How does a small helical protein grip a surface where greasy side chains lie among charged ones? Burying hydrocarbon is favorable, but covering a charge without supplying a partner is costly. That is the problem at this site on an archaeal NusA-like transcription termination signal-binding factor. All structures and binding effects here are computed predictions, not laboratory measurements.

Target sequence: MRAFDTQTIRDIIQFEKLSKCSVVDSVFDGDTLYFVVKTKNIYDLIGKDGANIKRISAKVGKNLKVYLYSKDLNRFLSNVFQRKVKRFEVYEEDGRKMIRLFVLSRDKRFIVGQKGNNIKIMGEFLKRQFSITKIDIVELK

Starting minibinder, 82 residues: MTAEEERKEFEESLIRIFKIFLKQYGIKVSDEELKKMVEKQLDKLAAKRASADSSDSEKLDKLLDELLEDLLKEFQEIKKKQ

In silico complex, binder last:
């Protein structure tokens, strides 16, 4: 197993203790821990001006980004892409489940992230939580 | 909260966290088998705490690391057989 096996598990344990949230999924990119969480109030977890999540981040010793879990795909896409996906289509090709995201041209950079880092991370969450194996982005405008 | 309730909550947390790990690495372990594996490690942890001064937080951290390492080794062996 890779170097983050034990440490990432310990980081999740510490995060759950500090936040009182349940982690459903995680990705570590070498700098930032991305957590999909279950909580009754994501705004309390983040806190005013991000104060609470920054406090937790300091104690964990890594940058944190948190996203609210939902079993509903539409809600989940809204949570992870901050309501910038205007519509989506789910389709199958050769037995593989795929998604097409329709976004405004001005929002594509946010969806993809620098050097594609955001869409890569969210793709891992979509694969594990919704069995989506490929993400296509269609620009509107 | 009783010690028994604390153990049950910790057990449930570990099971949830290890399901994330198992899914990421494509390791197939049934819920029942995972629960038995976690319970076995928690029994070992409890026995080691009972034979030592239980208030030492540094020792508790080392015991937690041993628990996590042992579970990860077991998962690696299961993956090799799949």
């Amino acid at each position: 197993m890779r170097a983050f096996d034990t440490q990432t598990i310990r980081d999740i344990i510490q995060f759950e203790k500090l936040s009182k949230c349940s982690v459903v999924d995680s990705v570590f990119d070498g700098d930032t821990l991305y957590f999909v969480v279950k909580t009754k109030n994501i705004y309390d977890l983040i806190g005013k001006d991000g104060a609470n999540i920054k406090r937790i981040s300091a104690k964990v010793g890594k940058n944190l980004k948190v996203y609210l879990y939902s079993k509903d795909l539409n809600r989940f896409l809204s949570n992870v892409f901050q309501r910038k996906v205007k519509r989506f289509e789910v389709y199958e090709e050769d037995g593989r489940k795929m998604i097409r995201l329709f976004v405004l041209s001005r929002d594509k950079r946010f969806i993809v992230g620098q050097k594609g880092n955001n869409i890569k991370i969210m793709g891992e969450f979509l694969k594990r939580q919704f069995s989506i194996t490929k993400i296509d982005i269609v620009e509107l405008k | 909260m009783t010690a028994e309730e604390e153990r049950k909550e910790f057990e449930e947390s570990l099971i949830r966290i290890f399901k994330i790990f198992l899914k990421q690495y494509g390791i197939k372990v049934s819920d029942e088998e995972l629960k038995k594996m976690v319970e076995k490690q928690l029994d070992k942890l409890a026995a080691k705490r009972a034979s030592a001064d239980s208030s030492d937080s540094e020792k508790l951290d080392k015991l937690l690391d041993e628990l996590l390492e042992d579970l990860l080794k077991e998962f690696q062996e299961i993956k090799k057989k799949q």

The binder's first and third helices face the target. Each variant makes one or more swaps in the running best and is compared with it.

Does Arg16Ala + Leu68Lys + Glu69Asp leave the binder's affinity intact? No, predicted affinity drops sharply, and no reliable complex emerges. In the starting design, Arg16 in the first helix forms a salt bridge with target Glu16, while Leu68 in the third rests against target Thr6, Ile9 and Arg10. Glu69 only grazes the target. Removing an ion pair and putting a positive charge near target Arg10 could both hurt, but their effects cannot be separated.

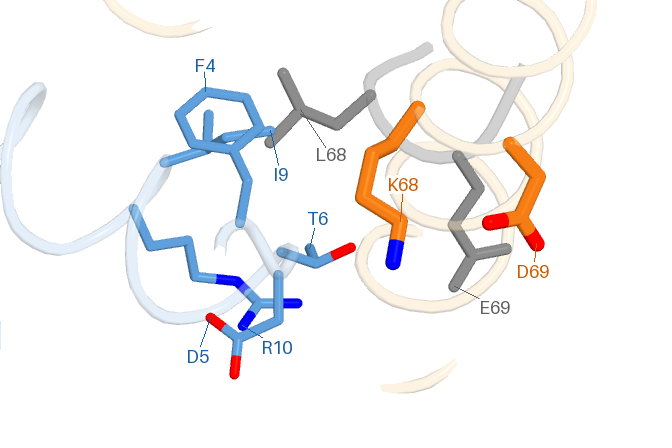
Leu68Lys and Glu69Asp near target Thr6, Ile9 and Arg10, with old side chains gray, new ones orange and target residues blue. These views use one predicted model apiece and draw its polar contacts as dashes; the text goes by what most predictions agree on, which may be fewer bonds.

What's the likely effect of Leu68Phe? A gain in binding is predicted. Phenylalanine keeps leucine's partners and also reaches target Ile13, so the broad ring probably covers this helical face more fully. The binder's first helix also gains contacts with target Phe4. This variant becomes the running best.

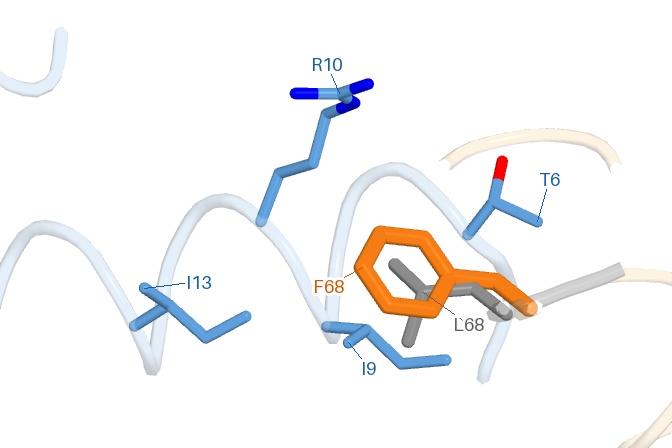
Leu68Phe beside target Thr6, Ile9, Arg10 and Ile13.

Is the Ser13Tyr + Lys23Met + Gln24Arg variant predicted to bind more strongly? No, it is expected to bind more weakly. In the first helix, Tyr13 adds contact with target Ile13 and Glu16, while Met23 lies against target Asp25 and Arg128 without lysine's hydrogen bond to the Arg128 backbone. Arg24 gives up glutamine's hydrogen bond to the backbone of target Ser26 and only brushes the surface. Those lost bonds may outweigh the added packing.

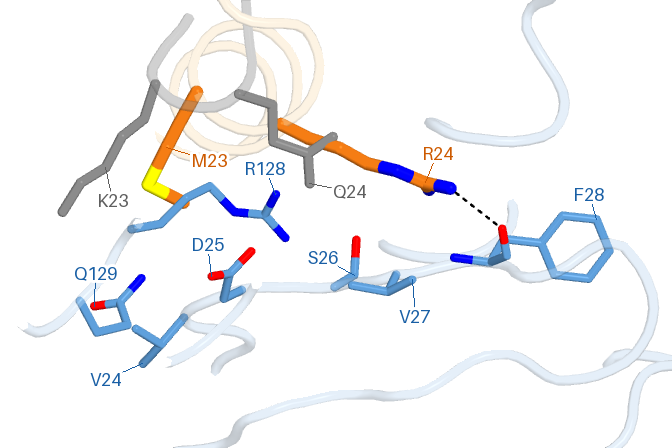
Gln24Arg and Lys23Met near target Asp25, Ser26 and Arg128.

Does Asp61Asn + Leu64Phe + Asp65Glu preserve affinity? No, predicted affinity falls steeply. These third-helix positions lie near target Arg10. Glu65 keeps the salt bridge to it, but neutral Asn61 loses a hydrogen bond made by the binder's backbone, and Phe64 finds no stable partner. Less negative charge and poorly placed bulk are both plausible causes.

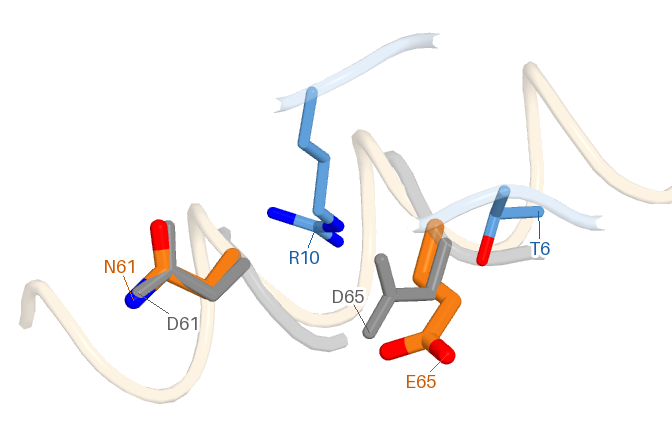
Asp65Glu and Asp61Asn near target Thr6 and Arg10.

What's the likely effect of Ile17Ala + Lys23Met? Stronger binding is predicted. Ala17 still touches target Ile9 and Ile12 but gives up Phe4 and Ile13, which the binder's Gln24 and Phe10, respectively, now contact. Met23 again trades a hydrogen bond for contact with target Asp25. A smaller residue at 17 may let the first helix settle better, though neither swap is tested alone. Both are carried forward.

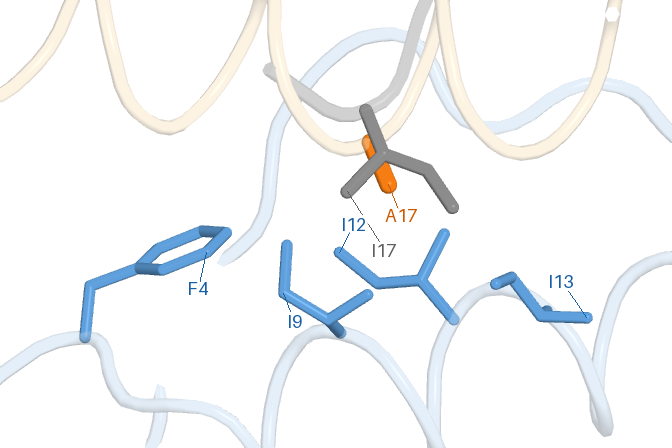
Ile17Ala facing target Phe4, Ile9, Ile12 and Ile13.

Is the Leu64Trp variant predicted to bind more strongly? No, its modelled binding is weaker. Tryptophan leans on target Arg10, which leucine only skims, but the binder's Phe68 loses target Ile13. The bulky ring seems to buy one contact at the expense of a more useful one.

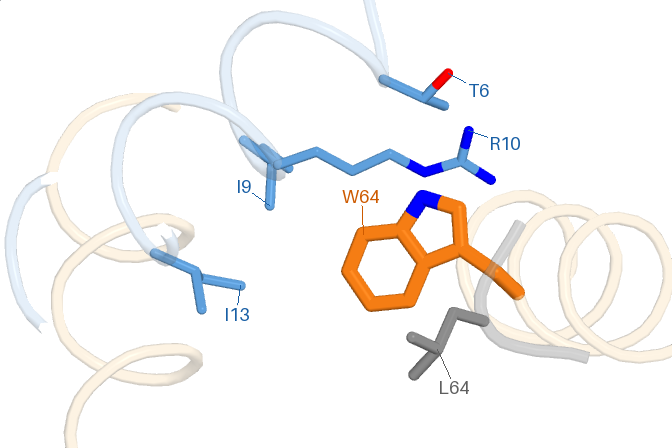
Leu64Trp near target Arg10 and Ile13.

Does Ser13Asn + Ile20Leu + Gln24Met leave affinity intact? No, the predicted loss is large. Asn13 drops serine's hydrogen bond to target Glu16. Leu20, in the first helix, reaches target Ile12 but loses Phe4 and Val24. Met24 cannot reproduce glutamine's side-chain hydrogen bonding and lies against target Arg2 instead. The binder's Arg16 also loses packing, suggesting a disturbance along the helix.

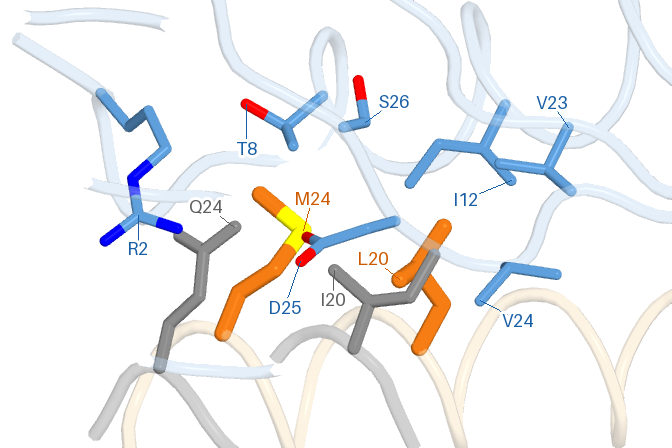
Ile20Leu and Gln24Met near target Arg2, Ile12, Val23 and Ser26.

What's the likely effect of Ile20Val + Tyr25Phe + Phe68Tyr? No real change is expected. Val20 shifts to target Ile12 and Ser26 while keeping Asp25. Phe25 loses tyrosine's hydrogen bond to the backbone of target Phe4 but touches Arg2, Ala3 and Phe4, and Tyr68 retains phenylalanine's partners. These conservative swaps seem tolerated together, even though the binder's Asp61 lets go of target Arg10. The running best stands.

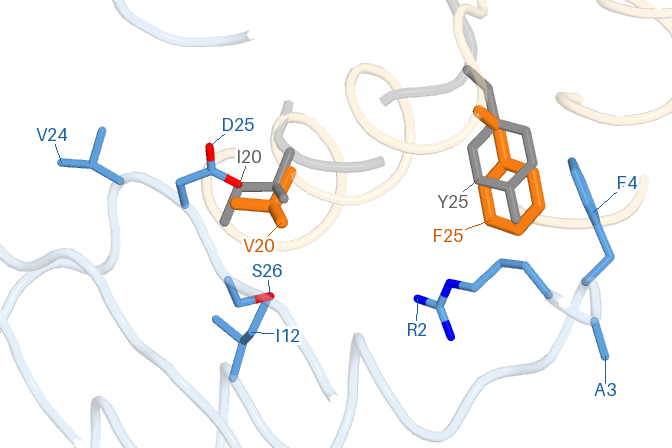
Ile20Val and Tyr25Phe near target Ala3, Phe4, Ile12 and Asp25.

Is the Phe10Tyr + Ala17Phe + Glu69Arg variant predicted to bind more strongly? No, it is modelled as far weaker, with no dependable binding position. In the running best, Phe10 touches target Ile13 and Ala17 sits against target Ile9 and Ile12. A ring at 17 may be too large for that spot, although the added hydroxyl at 10 or charge reversal at 69 could contribute.

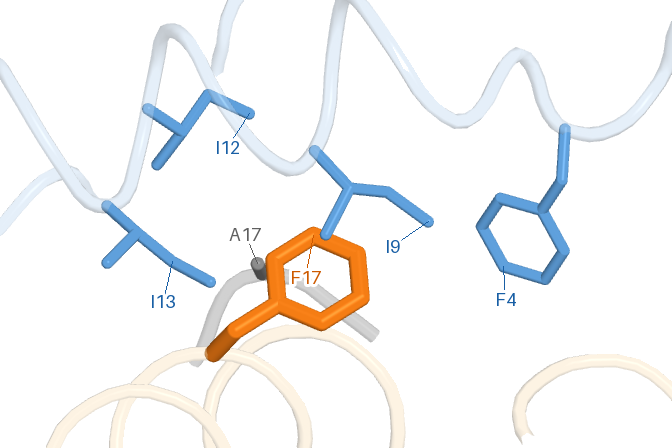
Ala17Phe facing target Phe4, Ile9, Ile12 and Ile13.

Does Ser13Arg + Leu14Tyr + Phe18Ile preserve affinity? No, predicted affinity drops heavily. Arg13 exchanges the hydrogen bond to target Glu16 for contact with Lys17, a like charge. Tyr14 gains contact with target Ile9 and Ile13, but Ile18 hardly reaches the Ile9 that phenylalanine covered. Repulsion and rearranged packing along the first helix may both matter.

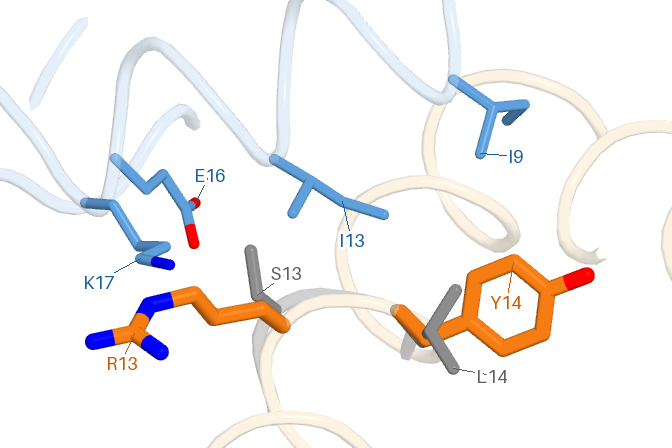
Ser13Arg and Leu14Tyr near target Ile9, Ile13, Glu16 and Lys17.

What's the likely effect of Phe10Val + Phe18His + Leu72Ile? A loss in binding is predicted. Val10 no longer reaches target Ile13, and His18 places a more polar ring against target Ile9. In the third helix, Ile72 gains contact with target Phe4 and Thr6, apparently too little to offset poorer coverage of the isoleucines.

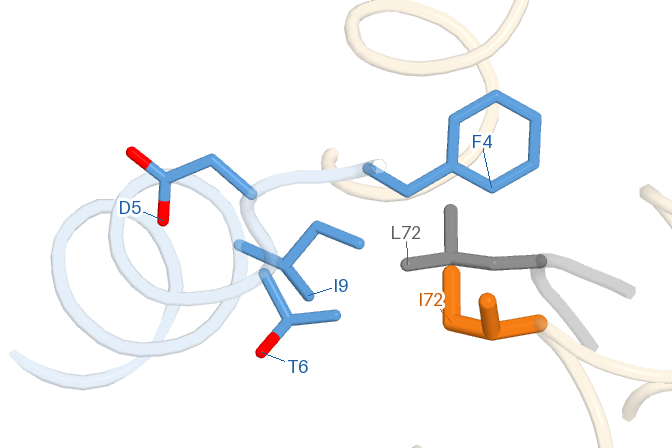
Leu72Ile near target Phe4, Asp5, Thr6 and Ile9.

Is the Arg16Tyr variant predicted to bind more strongly? No, its computed binding is much weaker, and the model cannot place it with confidence. Arginine lies against target Glu16 and Ser22 and pairs with the glutamate's charge, which neutral tyrosine cannot do. As the only swap, it marks binder position 16 as important.

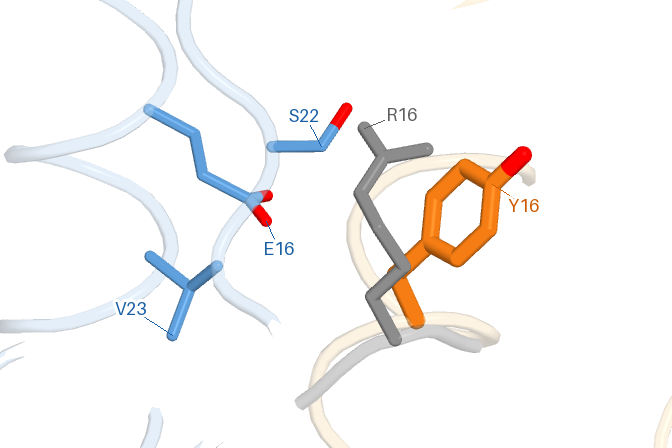
Arg16Tyr near target Glu16, Ser22 and Val23.

Does Arg16Lys + Ile20Glu leave affinity intact? No, predicted affinity collapses, again without a trustworthy complex. Lysine keeps the charge but lacks arginine's flat, hydrogen-bonding tip. Glutamate puts an acid where isoleucine meets target Phe4, Val23, Val24 and the acidic Asp25. Either could be responsible, so lysine's suitability remains unresolved.

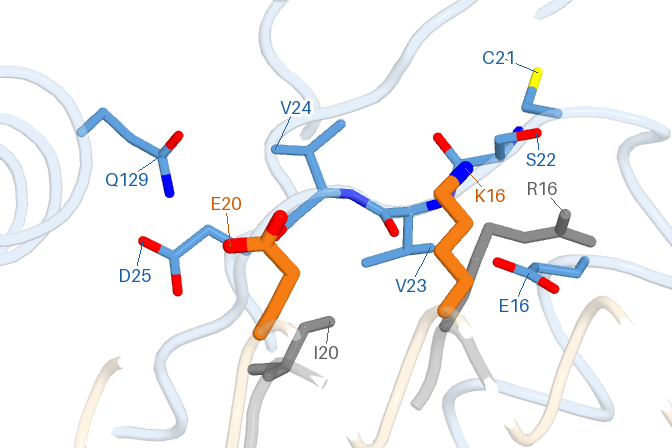
Ile20Glu and Arg16Lys laid onto the earlier design's pose, near target Glu16, Ser22, Val23 and Asp25.

What's the likely effect of Ser13His + Lys40Ala + Leu72Met? Tighter binding is predicted. His13 keeps the hydrogen bond to target Glu16 and adds packing against Ile13, Glu16 and Lys17. Met72 spreads over target Phe4, Asp5, Thr6 and Ile9, where leucine only grazed Thr6. Position 40, in the second helix, has no lasting target contact either way. Broader coverage may explain the gain, and all three swaps enter the running best.

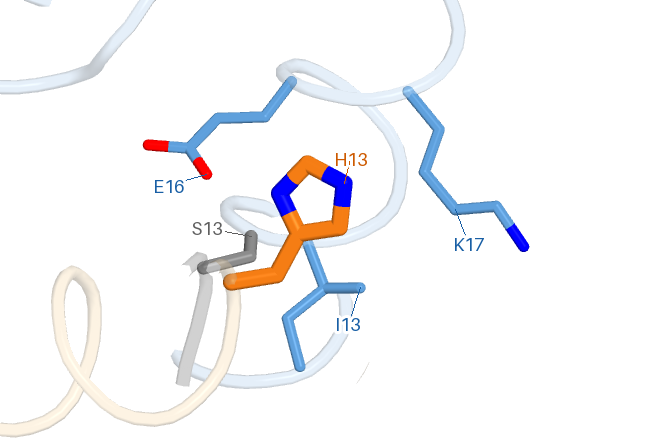
Ser13His beside target Ile13, Glu16 and Lys17.

Is the Tyr25Phe variant predicted to bind more strongly? No, its modelled binding is comparable. The ring still meets target Phe4, so the lost hydrogen bond to that residue's backbone seems to matter little. Tyr25 stays.

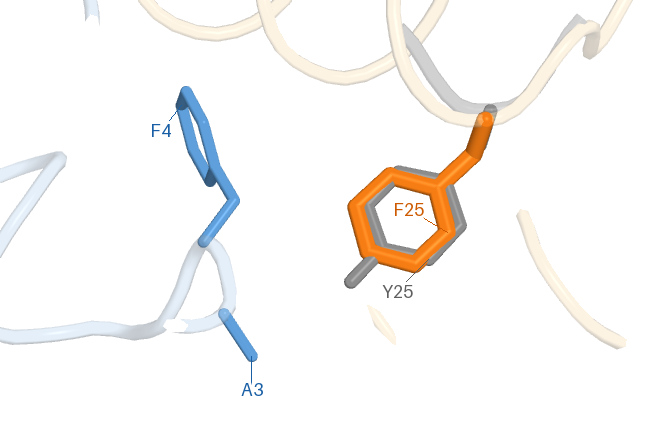
Tyr25Phe beside target Ala3 and Phe4.

Does Leu64Val preserve affinity? Yes, predicted affinity is essentially intact. Both side chains only skim target Arg10, consistent with a peripheral position that accepts modest aliphatic residues better than large rings. Leu64 stays.

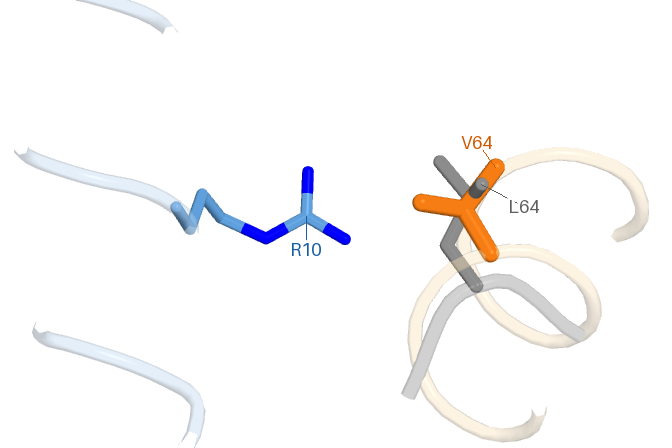
Leu64Val near target Arg10.

What's the likely effect of Met72Ala? Little change is expected. Alanine surrenders methionine's contacts apart from a faint touch on target Thr6, so those contacts do not explain the outcome. The earlier gain may therefore owe more to His13, though that swap is never isolated. Met72 stays.

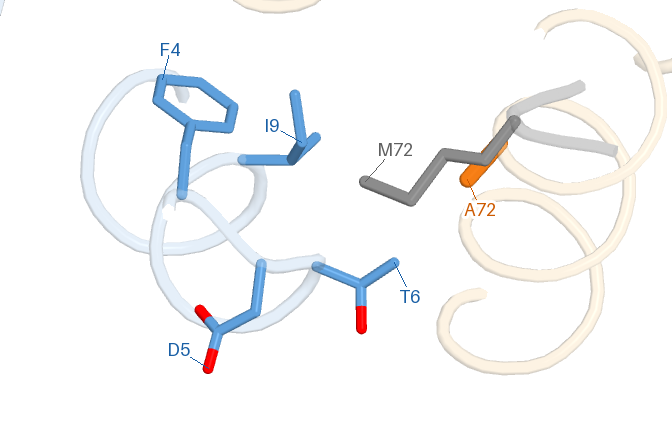
Met72Ala near target Phe4, Asp5, Thr6 and Ile9.

The best design overall carries Ser13His + Ile17Ala + Lys23Met + Lys40Ala + Leu68Phe + Leu72Met. It has a confidently modelled interface and is predicted to bind far better than the start.

Final sequence: MTAEEERKEFEEHLIRAFKIFLMQYGIKVSDEELKKMVEAQLDKLAAKRASADSSDSEKLDKLLDELFEDLMKEFQEIKKKQ

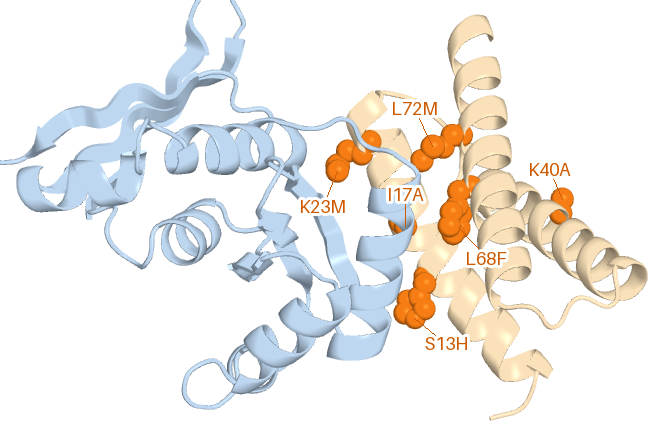
The whole final complex, with the target pale blue, the binder pale orange and side chains that differ from the start as orange spheres.

What does this target want from a binder? The predictions most clearly favor an aromatic ring at binder position 68, covering target Thr6, Ile9, Arg10 and Ile13, and arginine at 16, pairing with target Glu16. Evidence from combined swaps also favors phenylalanines at 10 and 18, a small residue at 17, and isoleucine or valine at 20. Polar contacts border this greasy center: His13 bonds to target Glu16, Gln24 to target Asp25 and the Ser26 backbone, and Asp61 and Asp65 pair with target Arg10. Met23 lies against target Asp25 and Arg128, while the hydroxyl at 25 and the long side chain at 72 appear optional.

The predictions disfavor tyrosine at 16 and a large ring at 64. Less certainly, they argue against a ring at 17, charge at 20 or 68, arginine at 13, and loss of glutamine at 24.